# Mutations in a nanobody directed at a bacterial phage-related protein

Target, a bacterial phage-related protein: MNWSVETLSEIVDEELSSLPEDMKARFVRIAELIAEHGLPNVGRPYVKHLEGFLWEIRMTGKDGISRALYVTAKPKRVVVVRVFIKKTQKTPRKEIKLALQRAKEIEE

Starting nanobody (VHH): EVQLVESGGGLVQPGGSLRLSCAASGFFIGFSRMYWVRQAPGKGLEWVSEIYGQGGTTKYPDSVKGRFTISRDNAKNTLYLQMNSLRPEDTAVYYCAKGYARKGGRRGFYRGQGTLVTVSS

Modelled complex:
């Protein structure tokens, strides 16, 4: 049974495509790990719980770090709802609120 | 910028086979929900295959199940449709399409210019 990694919308694709190439490559690598091994077998440092149903993937690059905020959906789907470049140590409340609002749009 | 370019269409006799290709750019095909849809002359769009997830879960309507196979090559960022045992009713312009996880996204929000498949004696 294979896990998948998806994006919510064209807006999220645009957010992802705007990242530096090394950060995009890291995201693709982590998505491949999730698909190959399953999300339960992919832990820290790749993914971290934030709050409620919201999780994050960390993409490190030479000029900083970006985050892909995701939730899970059935069957075995990782749905990325927000991508941004991290400017602070902690994920800003505004990003968490935006991601949770977008997650309501997911089709189960 | 998302782009999808279909190719591989042509004229084929009933019972024949064709393989369609869809070259994608501007996104990573390997974790996108992708579709083949078709439009026969004078008719609306009909969904004919879907692939999603890194492991490639596939779905087909009864009209093509067992005859059509969707696949992809992540290294080439290319989607394929292998069409076997073709029938005259398969004549259509075939499009690949990209879907999203949000409501309404499973039908594809973006598609290319299409490639014509004609099945005729």
């Amino acid at each position: 049974m294979n896990w998948s990694v998806e994006t919510l919308s064209e807006i999220v694709d645009e957010e992802l495509s705007s990242l530096p190439e090394d950060m995009k490559a890291r995201f693709v690598r982590i998505a491949e790990l999730i698909a190959e091994h399953g999300l339960p077998n992919v832990g820290r440092p790749y993914v971290k719980h934030l709050e409620g149903f919201l999780w994050e993937i960390r993409m490190t690059g030479k000029d900083g770090i970006s985050r892909a905020l995701y939730v899970t959906a059935k069957p075995k789907r990782v749905v990325v709802v927000r991508v941004f470049i991290k400017k602070t140590q902690k994920t800003p409340r505004k990003e968490i609120k935006l991601a949770l609002q977008r997650a309501k749009e997911i089709e189960e | 910028e998302v782009q999808l370019v279909e190719s591989g269409g042509g004229l084929v006799q009933p019972g024949g086979s064709l393989r369609l290709s869809c070259a994608a750019s501007g996104f990573f095909i390997g974790f996108s929900r992708m579709y083949w849809v078709r439009q026969a002359p004078g008719k609306g769009l009909e969904w004919v295959s879907e692939i999603y997830g890194q492991g490639g879960t596939t779905k087909y309507p009864d009209s093509v199940k067992g005859r059509f196979t969707i696949s992809r090559d992540n290294a080439k960022n290319t989607l394929y449709l292998q069409m076997n045992s073709l029938r005259p009713e398969d004549t259509a312009v075939y499009y690949c399409a990209k879907g999203y996880a949000r409501k309404g996204g499973r039908r594809g929000f973006y598609r290319g210019q299409g490639t014509l498949v004609t099945v005729s004696s």

The site comprises the target's N-terminal strand and loop, neighbouring helices and C-terminal tail. The binder's first complementarity-determining loop (CDR1) covers a hydrophobic patch around target Phe27 and Val28, CDR2 meets target Ala35, and CDR3 forms backbone hydrogen bonds around target Leu8 and Glu105. Numbering is sequential along each chain and follows no antibody scheme.

All structures and changes in binding are computed, not measured. Each design is compared with the baseline, the best design so far, and mutations are carried forward only where stated.

## R106D

The predicted verdict on R106D is essentially unchanged binding. In CDR3, Arg106 rests against target Glu107 but lies near the similarly charged target Arg77. Aspartate removes that repulsion and makes no lasting contact, so the gain and loss may cancel.

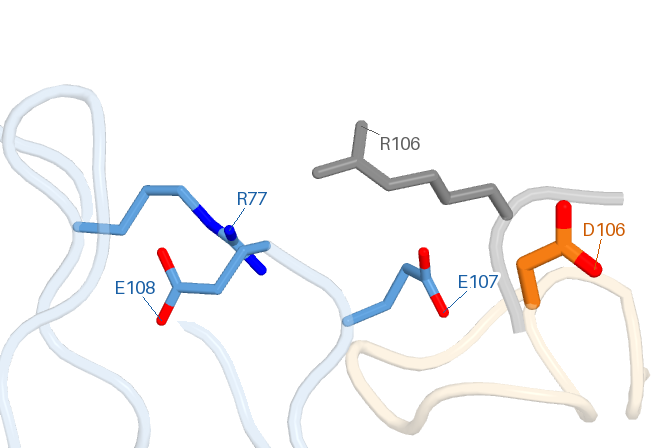
R106D near target Arg77, Glu107 and Glu108, with the old side chain gray, the new one orange and target residues blue. Here and below, any dashes link polar atoms that lie close in one sampled model; a bond that most other predictions lack is treated as absent in the text.

## A101E+R102F

After A101E+R102F, the binder is expected to bind more loosely. In the baseline, both CDR3 residues hydrogen-bond through their backbones to target Leu8, and Ala101 touches target Val79. The variant cannot be placed reliably, although a charged glutamate plausibly suits this nonpolar spot poorly.

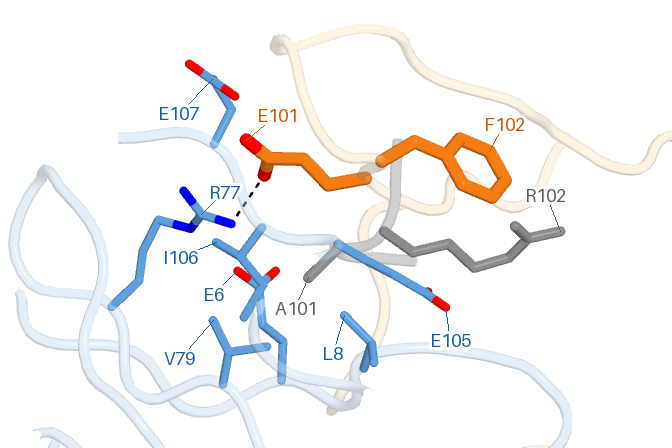
A101E+R102F beside target Leu8, Val79, Glu105 and Glu107.

## A101Y+R102Y+K103E

In the A101Y+R102Y+K103E variant, the modelled interaction is greatly weakened. The original CDR3 stretch pairs with the backbone of target Thr7, Leu8, Glu105 and Glu107. No dependable binding mode emerges for the variant. Crowding at binder position 101 and a negative charge facing the acidic tail are both possible causes.

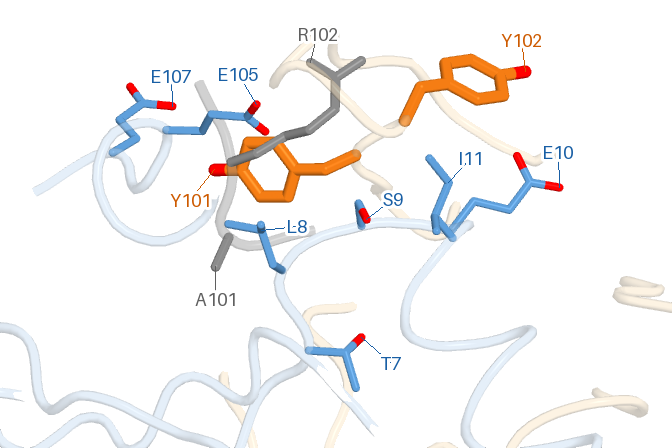
A101Y+R102Y overlaid on the baseline pose, near target Thr7, Leu8 and Glu105.

## A101V+R102K+K103Y

With A101V+R102K+K103Y, predicted affinity worsens. The same backbone-paired CDR3 stretch now keeps a positive charge at 102 but gains a branched side chain at 101 and a ring at 103. Its new contacts are uncertain, and the mutations' effects cannot be separated.

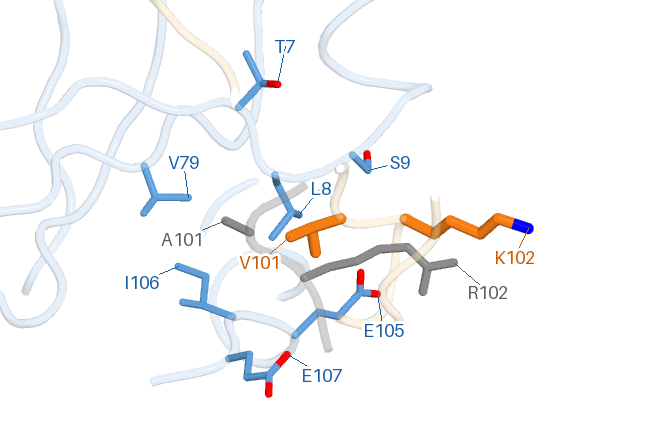
A101V+R102K overlaid on the baseline pose, near target Leu8, Val79 and Glu105.

## F31Y+R102W

The computed verdict on F31Y+R102W is reduced binding. CDR1 Phe31 sits among target Val5, Leu16, Phe27, Val28 and Ala31, while binder Arg102 lies against target Leu8 and Glu105. Burying a hydroxyl or accommodating tryptophan could be costly, but the variant's placement is too uncertain to tell.

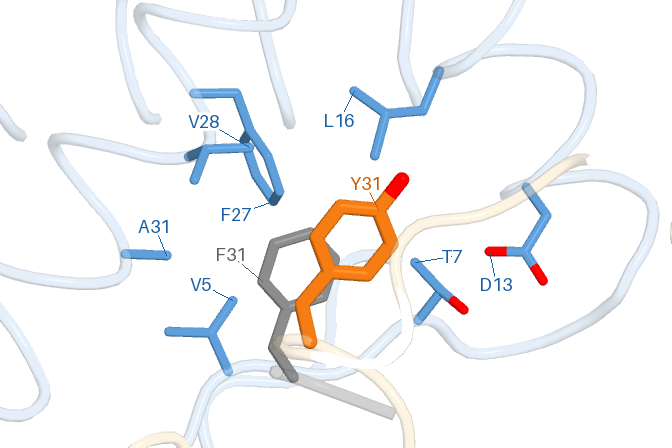
F31Y among target Val5, Leu16, Phe27, Val28 and Ala31.

## G55S+Y100F

After G55S+Y100F, the binder is predicted to bind much as before. CDR2 Gly55 grazes target Asn2, and serine finds no stable partner. In CDR3, Phe100 stays against target Leu8 and Ser9 but loses tyrosine's contact with target Glu10 and hydrogen bond to target Asp13. Binder Tyr110 picks up Glu10, and the hydroxyl at 100 appears dispensable.

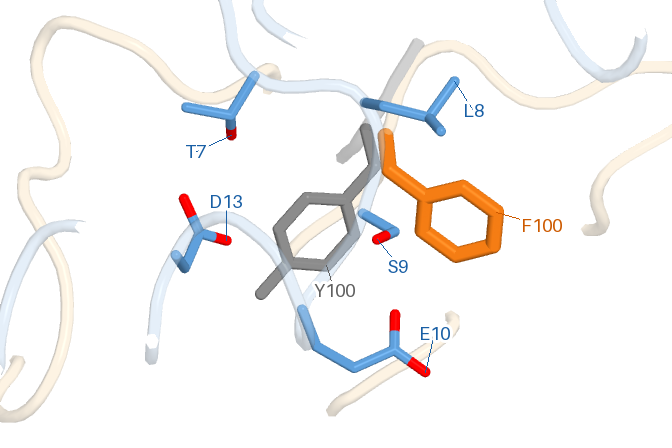
Y100F beside target Leu8, Ser9, Glu10 and Asp13.

## K103R

In the K103R variant, the predicted interaction is strengthened. Like lysine, this CDR3 arginine pairs with the backbone of target Glu105 and touches target Glu107. It adds packing against Glu105 and a hydrogen bond to the backbone of target Lys104. The guanidinium group's longer reach may explain the gain, which comes despite a lost salt bridge between binder Arg33 and target Glu6. K103R joins the baseline.

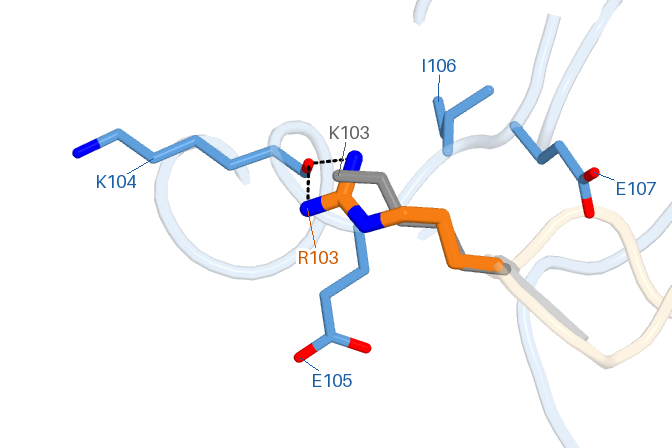
K103R alongside target Lys104, Glu105, Ile106 and Glu107.

## F31I+A101V

With F31I+A101V, computed affinity worsens sharply. In the baseline, Phe31 contacts target Phe27, Val28 and Ala31, and Ala101 fits against target Glu6, Leu8 and Val79. Both replacements branch at the β-carbon, which may hinder close backbone approach, though no reliable complex is available to confirm this.

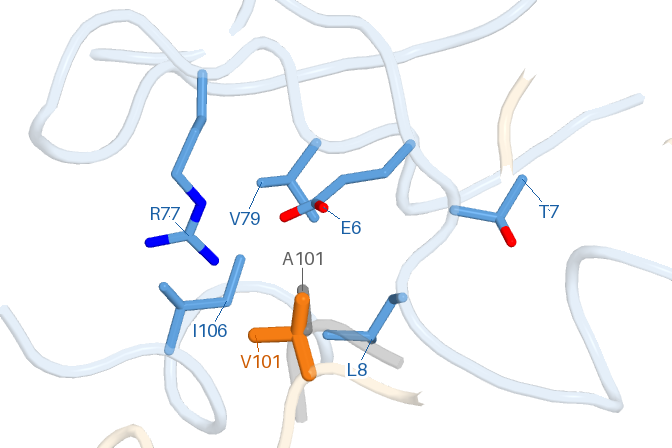
A101V among target Glu6, Thr7, Leu8 and Val79.

## F28L+F31L+G55R

The predicted verdict on F28L+F31L+G55R is improved binding. In CDR1, Leu31 keeps contact with target Phe27, trades target Val28 and Ala31 for Val5 and Thr7, and forms a backbone hydrogen bond with Thr7. Binder Leu28 only brushes the surface, whereas phenylalanine rests on target Lys24 and Val28. CDR2 Arg55 skims the target's N-terminus and Ala35.

Leucine at 31 may let CDR1 settle against the strand, but its contribution is not isolated. All three mutations enter the baseline.

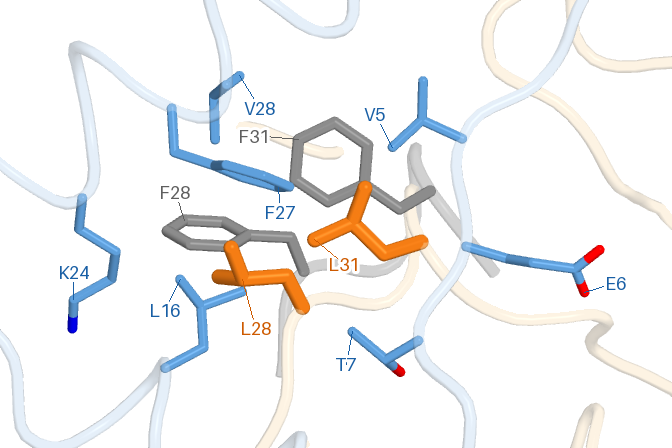
F28L+F31L near target Val5, Thr7, Phe27 and Val28.

## R103I

After R103I, the binder is expected to bind more loosely. Isoleucine keeps the CDR3 backbone bond to target Glu105 but loses the hydrogen bond to target Lys104 and the contact with target Glu107. A short, nonpolar side chain seems ill suited to this charged tail.

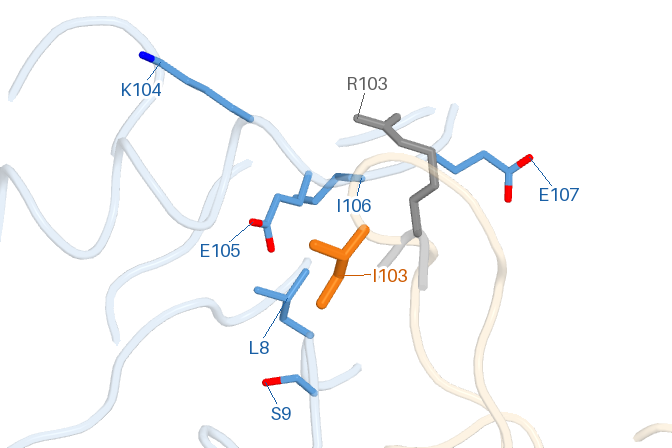
R103I beside target Lys104, Glu105 and Glu107.

## Y100W+R102A

In the Y100W+R102A variant, the modelled interaction is preserved. Binder Trp100 retains contact with target Ser9 and Glu10, reaches target Leu8, and hydrogen-bonds to target Asp13 and the Ser9 backbone. Binder Ala102 keeps the backbone bond to Leu8 but gives up arginine's salt bridge with target Glu105. Binder Leu31 also loses its bond to target Thr7, so gains and losses may balance.

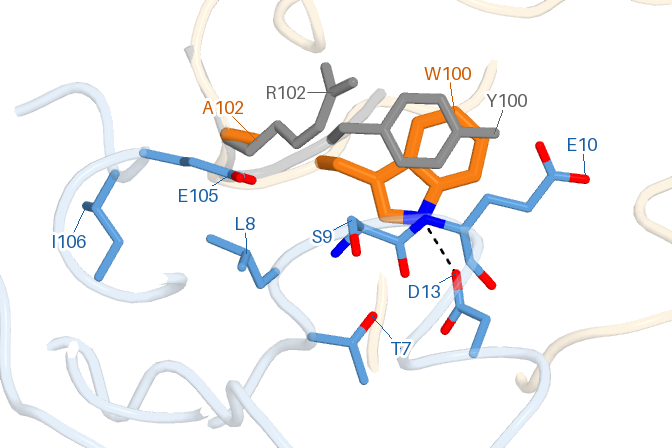
Y100W+R102A near target Leu8, Ser9, Asp13 and Glu105.

## Q54H

With Q54H, predicted affinity falls steeply. CDR2 Gln54 lies between the target's strand (Ser4, Val5) and helix (Ala31, Ala35), hydrogen-bonding to the Val5 backbone. Histidine retains only Ala35, and binder Leu31 loses its Val5 contact and its bond to target Thr7. The rigid ring probably cannot reproduce the reach and geometry of glutamine's amide.

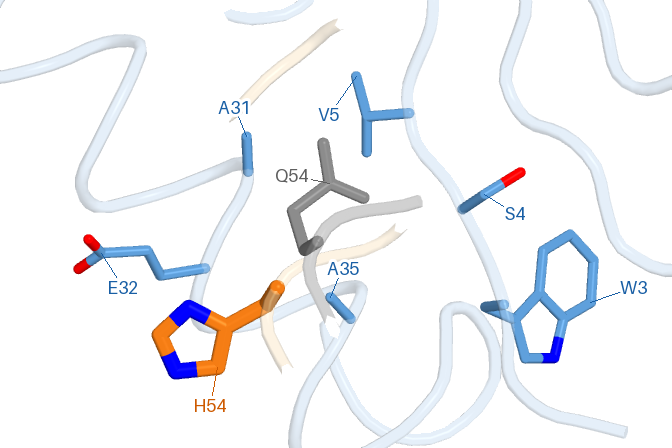
Q54H among target Ser4, Val5, Ala31 and Ala35.

## G26L+R33H

The computed verdict on G26L+R33H is reduced binding. In CDR1, residue 26 keeps its backbone hydrogen bond to target Ser17, while His33 removes a like charge near target Arg77 without finding a partner. Binder Gln54 loses contact with target Ala31, but the contacts offer no clear explanation.

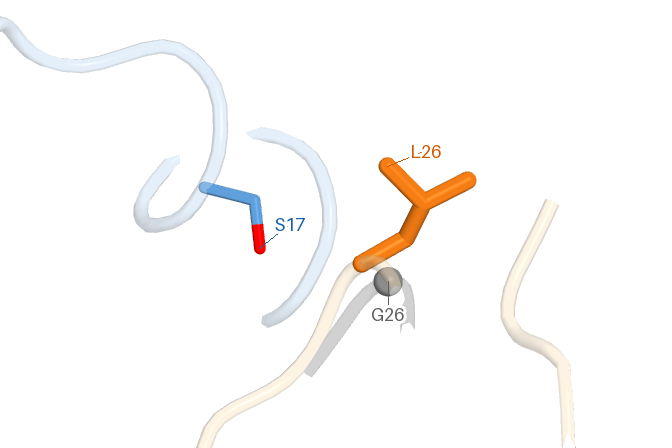
G26L beside target Ser17.

## A101L

After A101L, the binder is predicted to bind more loosely. Leucine still touches target Leu8 but loses alanine's backbone bonds to target Leu8 and Glu107. Neighbouring binder Arg102 loses its own bond to Leu8. The larger side chain appears to lift CDR3 away, and a restored salt bridge between binder Arg33 and target Glu6 does not compensate.

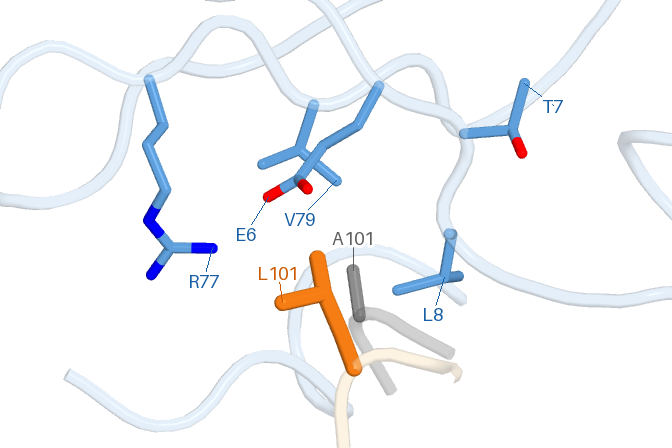
A101L among target Glu6, Leu8, Arg77 and Val79.

## Q54Y+R102H

In the Q54Y+R102H variant, the computed interaction is much weakened. Rings replace both the CDR2 amide that bonds to target Val5 and the CDR3 arginine that forms a salt bridge with target Glu105. The resulting geometry is unresolved, but the outcome agrees with that of Q54H.

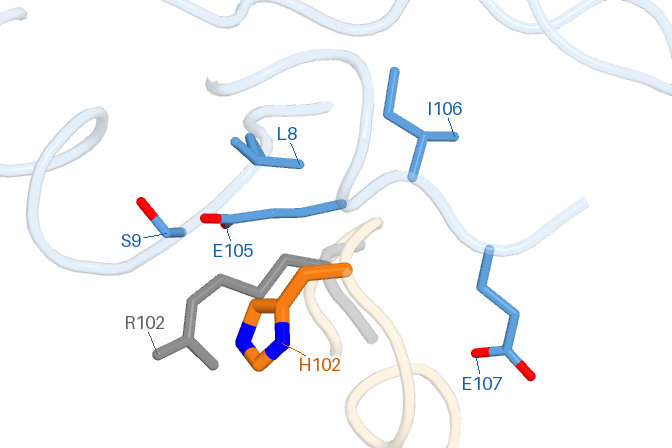
R102H near target Leu8, Ser9 and Glu105.

## G26E+R102Y

With G26E+R102Y, modelled affinity worsens. Binder Glu26 preserves the backbone bond to target Ser17. Binder Tyr102 still lies against target Leu8, Ser9 and Glu105, but lacks the Leu8 backbone bond and the Glu105 salt bridge. Binder Arg103 also releases target Lys104. Since Y100W+R102A tolerates losing that salt bridge, the hydrogen bonds may matter more.

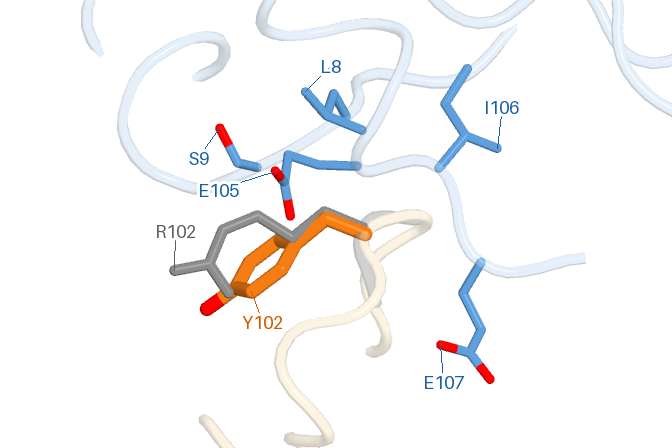
R102Y beside target Leu8, Ser9 and Glu105.

## R33K+Q54F+A101V

The predicted verdict on R33K+Q54F+A101V is greatly reduced binding. Binder Lys33 conserves the charge that lies near target Arg77, Phe54 has no amide to offer target Val5, and Val101 adds bulk where alanine meets target Leu8. No trustworthy pose results, though the single mutations at 54 and 101 make both positions suspect.

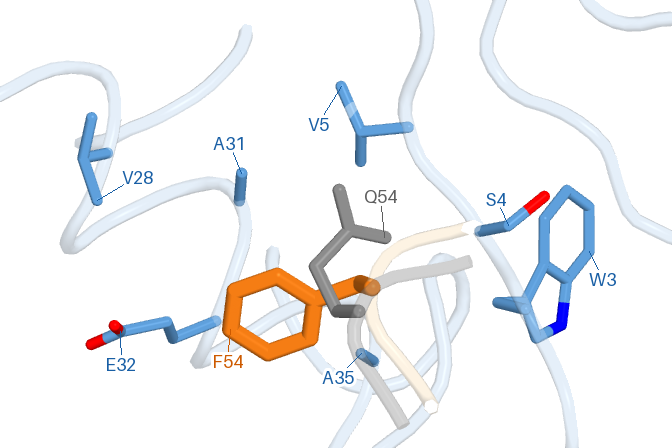
Q54F overlaid on the baseline pose, near target Val5, Ala31 and Ala35.

## G30I+R102A

After G30I+R102A, the binder is expected to bind tighter. CDR1 Gly30 scarcely reaches target Val5, whereas isoleucine packs against target Val28. Binder Ala102 sheds the salt bridge to target Glu105 but keeps its packing and backbone bond with target Leu8. In CDR2, Gln54 gains contact with target Glu32, and Arg55 with target Ala35. Better coverage of the hydrophobic patch is a plausible cause, although neither mutation is tested alone. Both join the baseline.

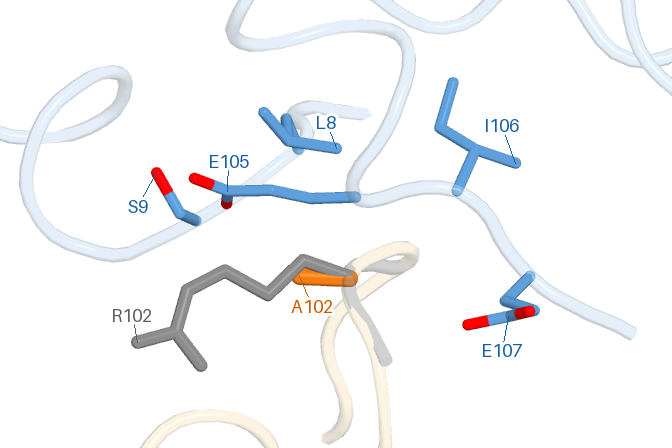
R102A alongside target Leu8, Ser9 and Glu105.

## R103K

In the R103K variant, the predicted interaction is preserved. Both CDR3 residues pair with the backbone of target Glu105, and lysine also touches target Ile106 and Glu107. In this baseline Arg103 no longer bonds to target Lys104, which may be why its earlier advantage disappears. Arginine is retained.

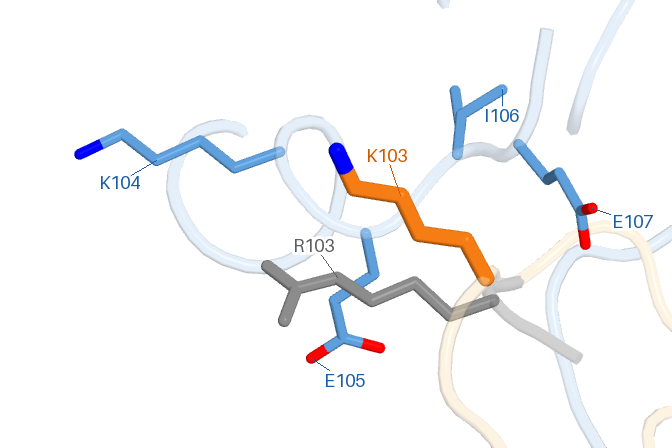
R103K beside target Lys104, Glu105, Ile106 and Glu107.

## F28L+G30I+L31 and the assembled design

The best design overall carries F28L+G30I+F31L+G55R+R102A+K103R. It is predicted to bind far better than the starting nanobody, and its interface is modelled with confidence.

Final sequence: EVQLVESGGGLVQPGGSLRLSCAASGFLIILSRMYWVRQAPGKGLEWVSEIYGQRGTTKYPDSVKGRFTISRDNAKNTLYLQMNSLRPEDTAVYYCAKGYAARGGRRGFYRGQGTLVTVSS

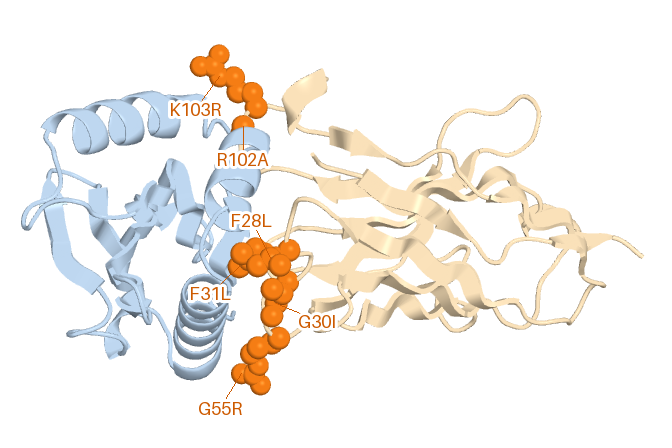
The final complex, with the target pale blue, the binder pale orange and side chains that differ from the start as orange spheres.

## What the target wants from a binder

The predictions favor close backbone pairing between binder residues 101–103 and target Leu8 and Glu105. Alanine suits position 101, where every design with a larger residue fares worse. Alanine also suffices at 102, while aromatic residues there appear only in weaker designs, always alongside other mutations. Position 103 favors a long, positive side chain, with arginine matching or bettering lysine.

On the hydrophobic patch, the favored combinations place binder Ile30 against target Val28, and binder Leu31 against target Val5, Thr7 and Phe27. Binder Gln54 is best kept for its hydrogen bond to the target's Val5 backbone. Binder Lys98 forms a salt bridge with target Asp13 but is never varied, and binder position 100 appears to accept different aromatic residues.

The predictions disfavor rings at binder position 54, added bulk at 101 and loss of the basic side chain at 103. Removing like charges near target Arg77 brings no predicted benefit in these designs.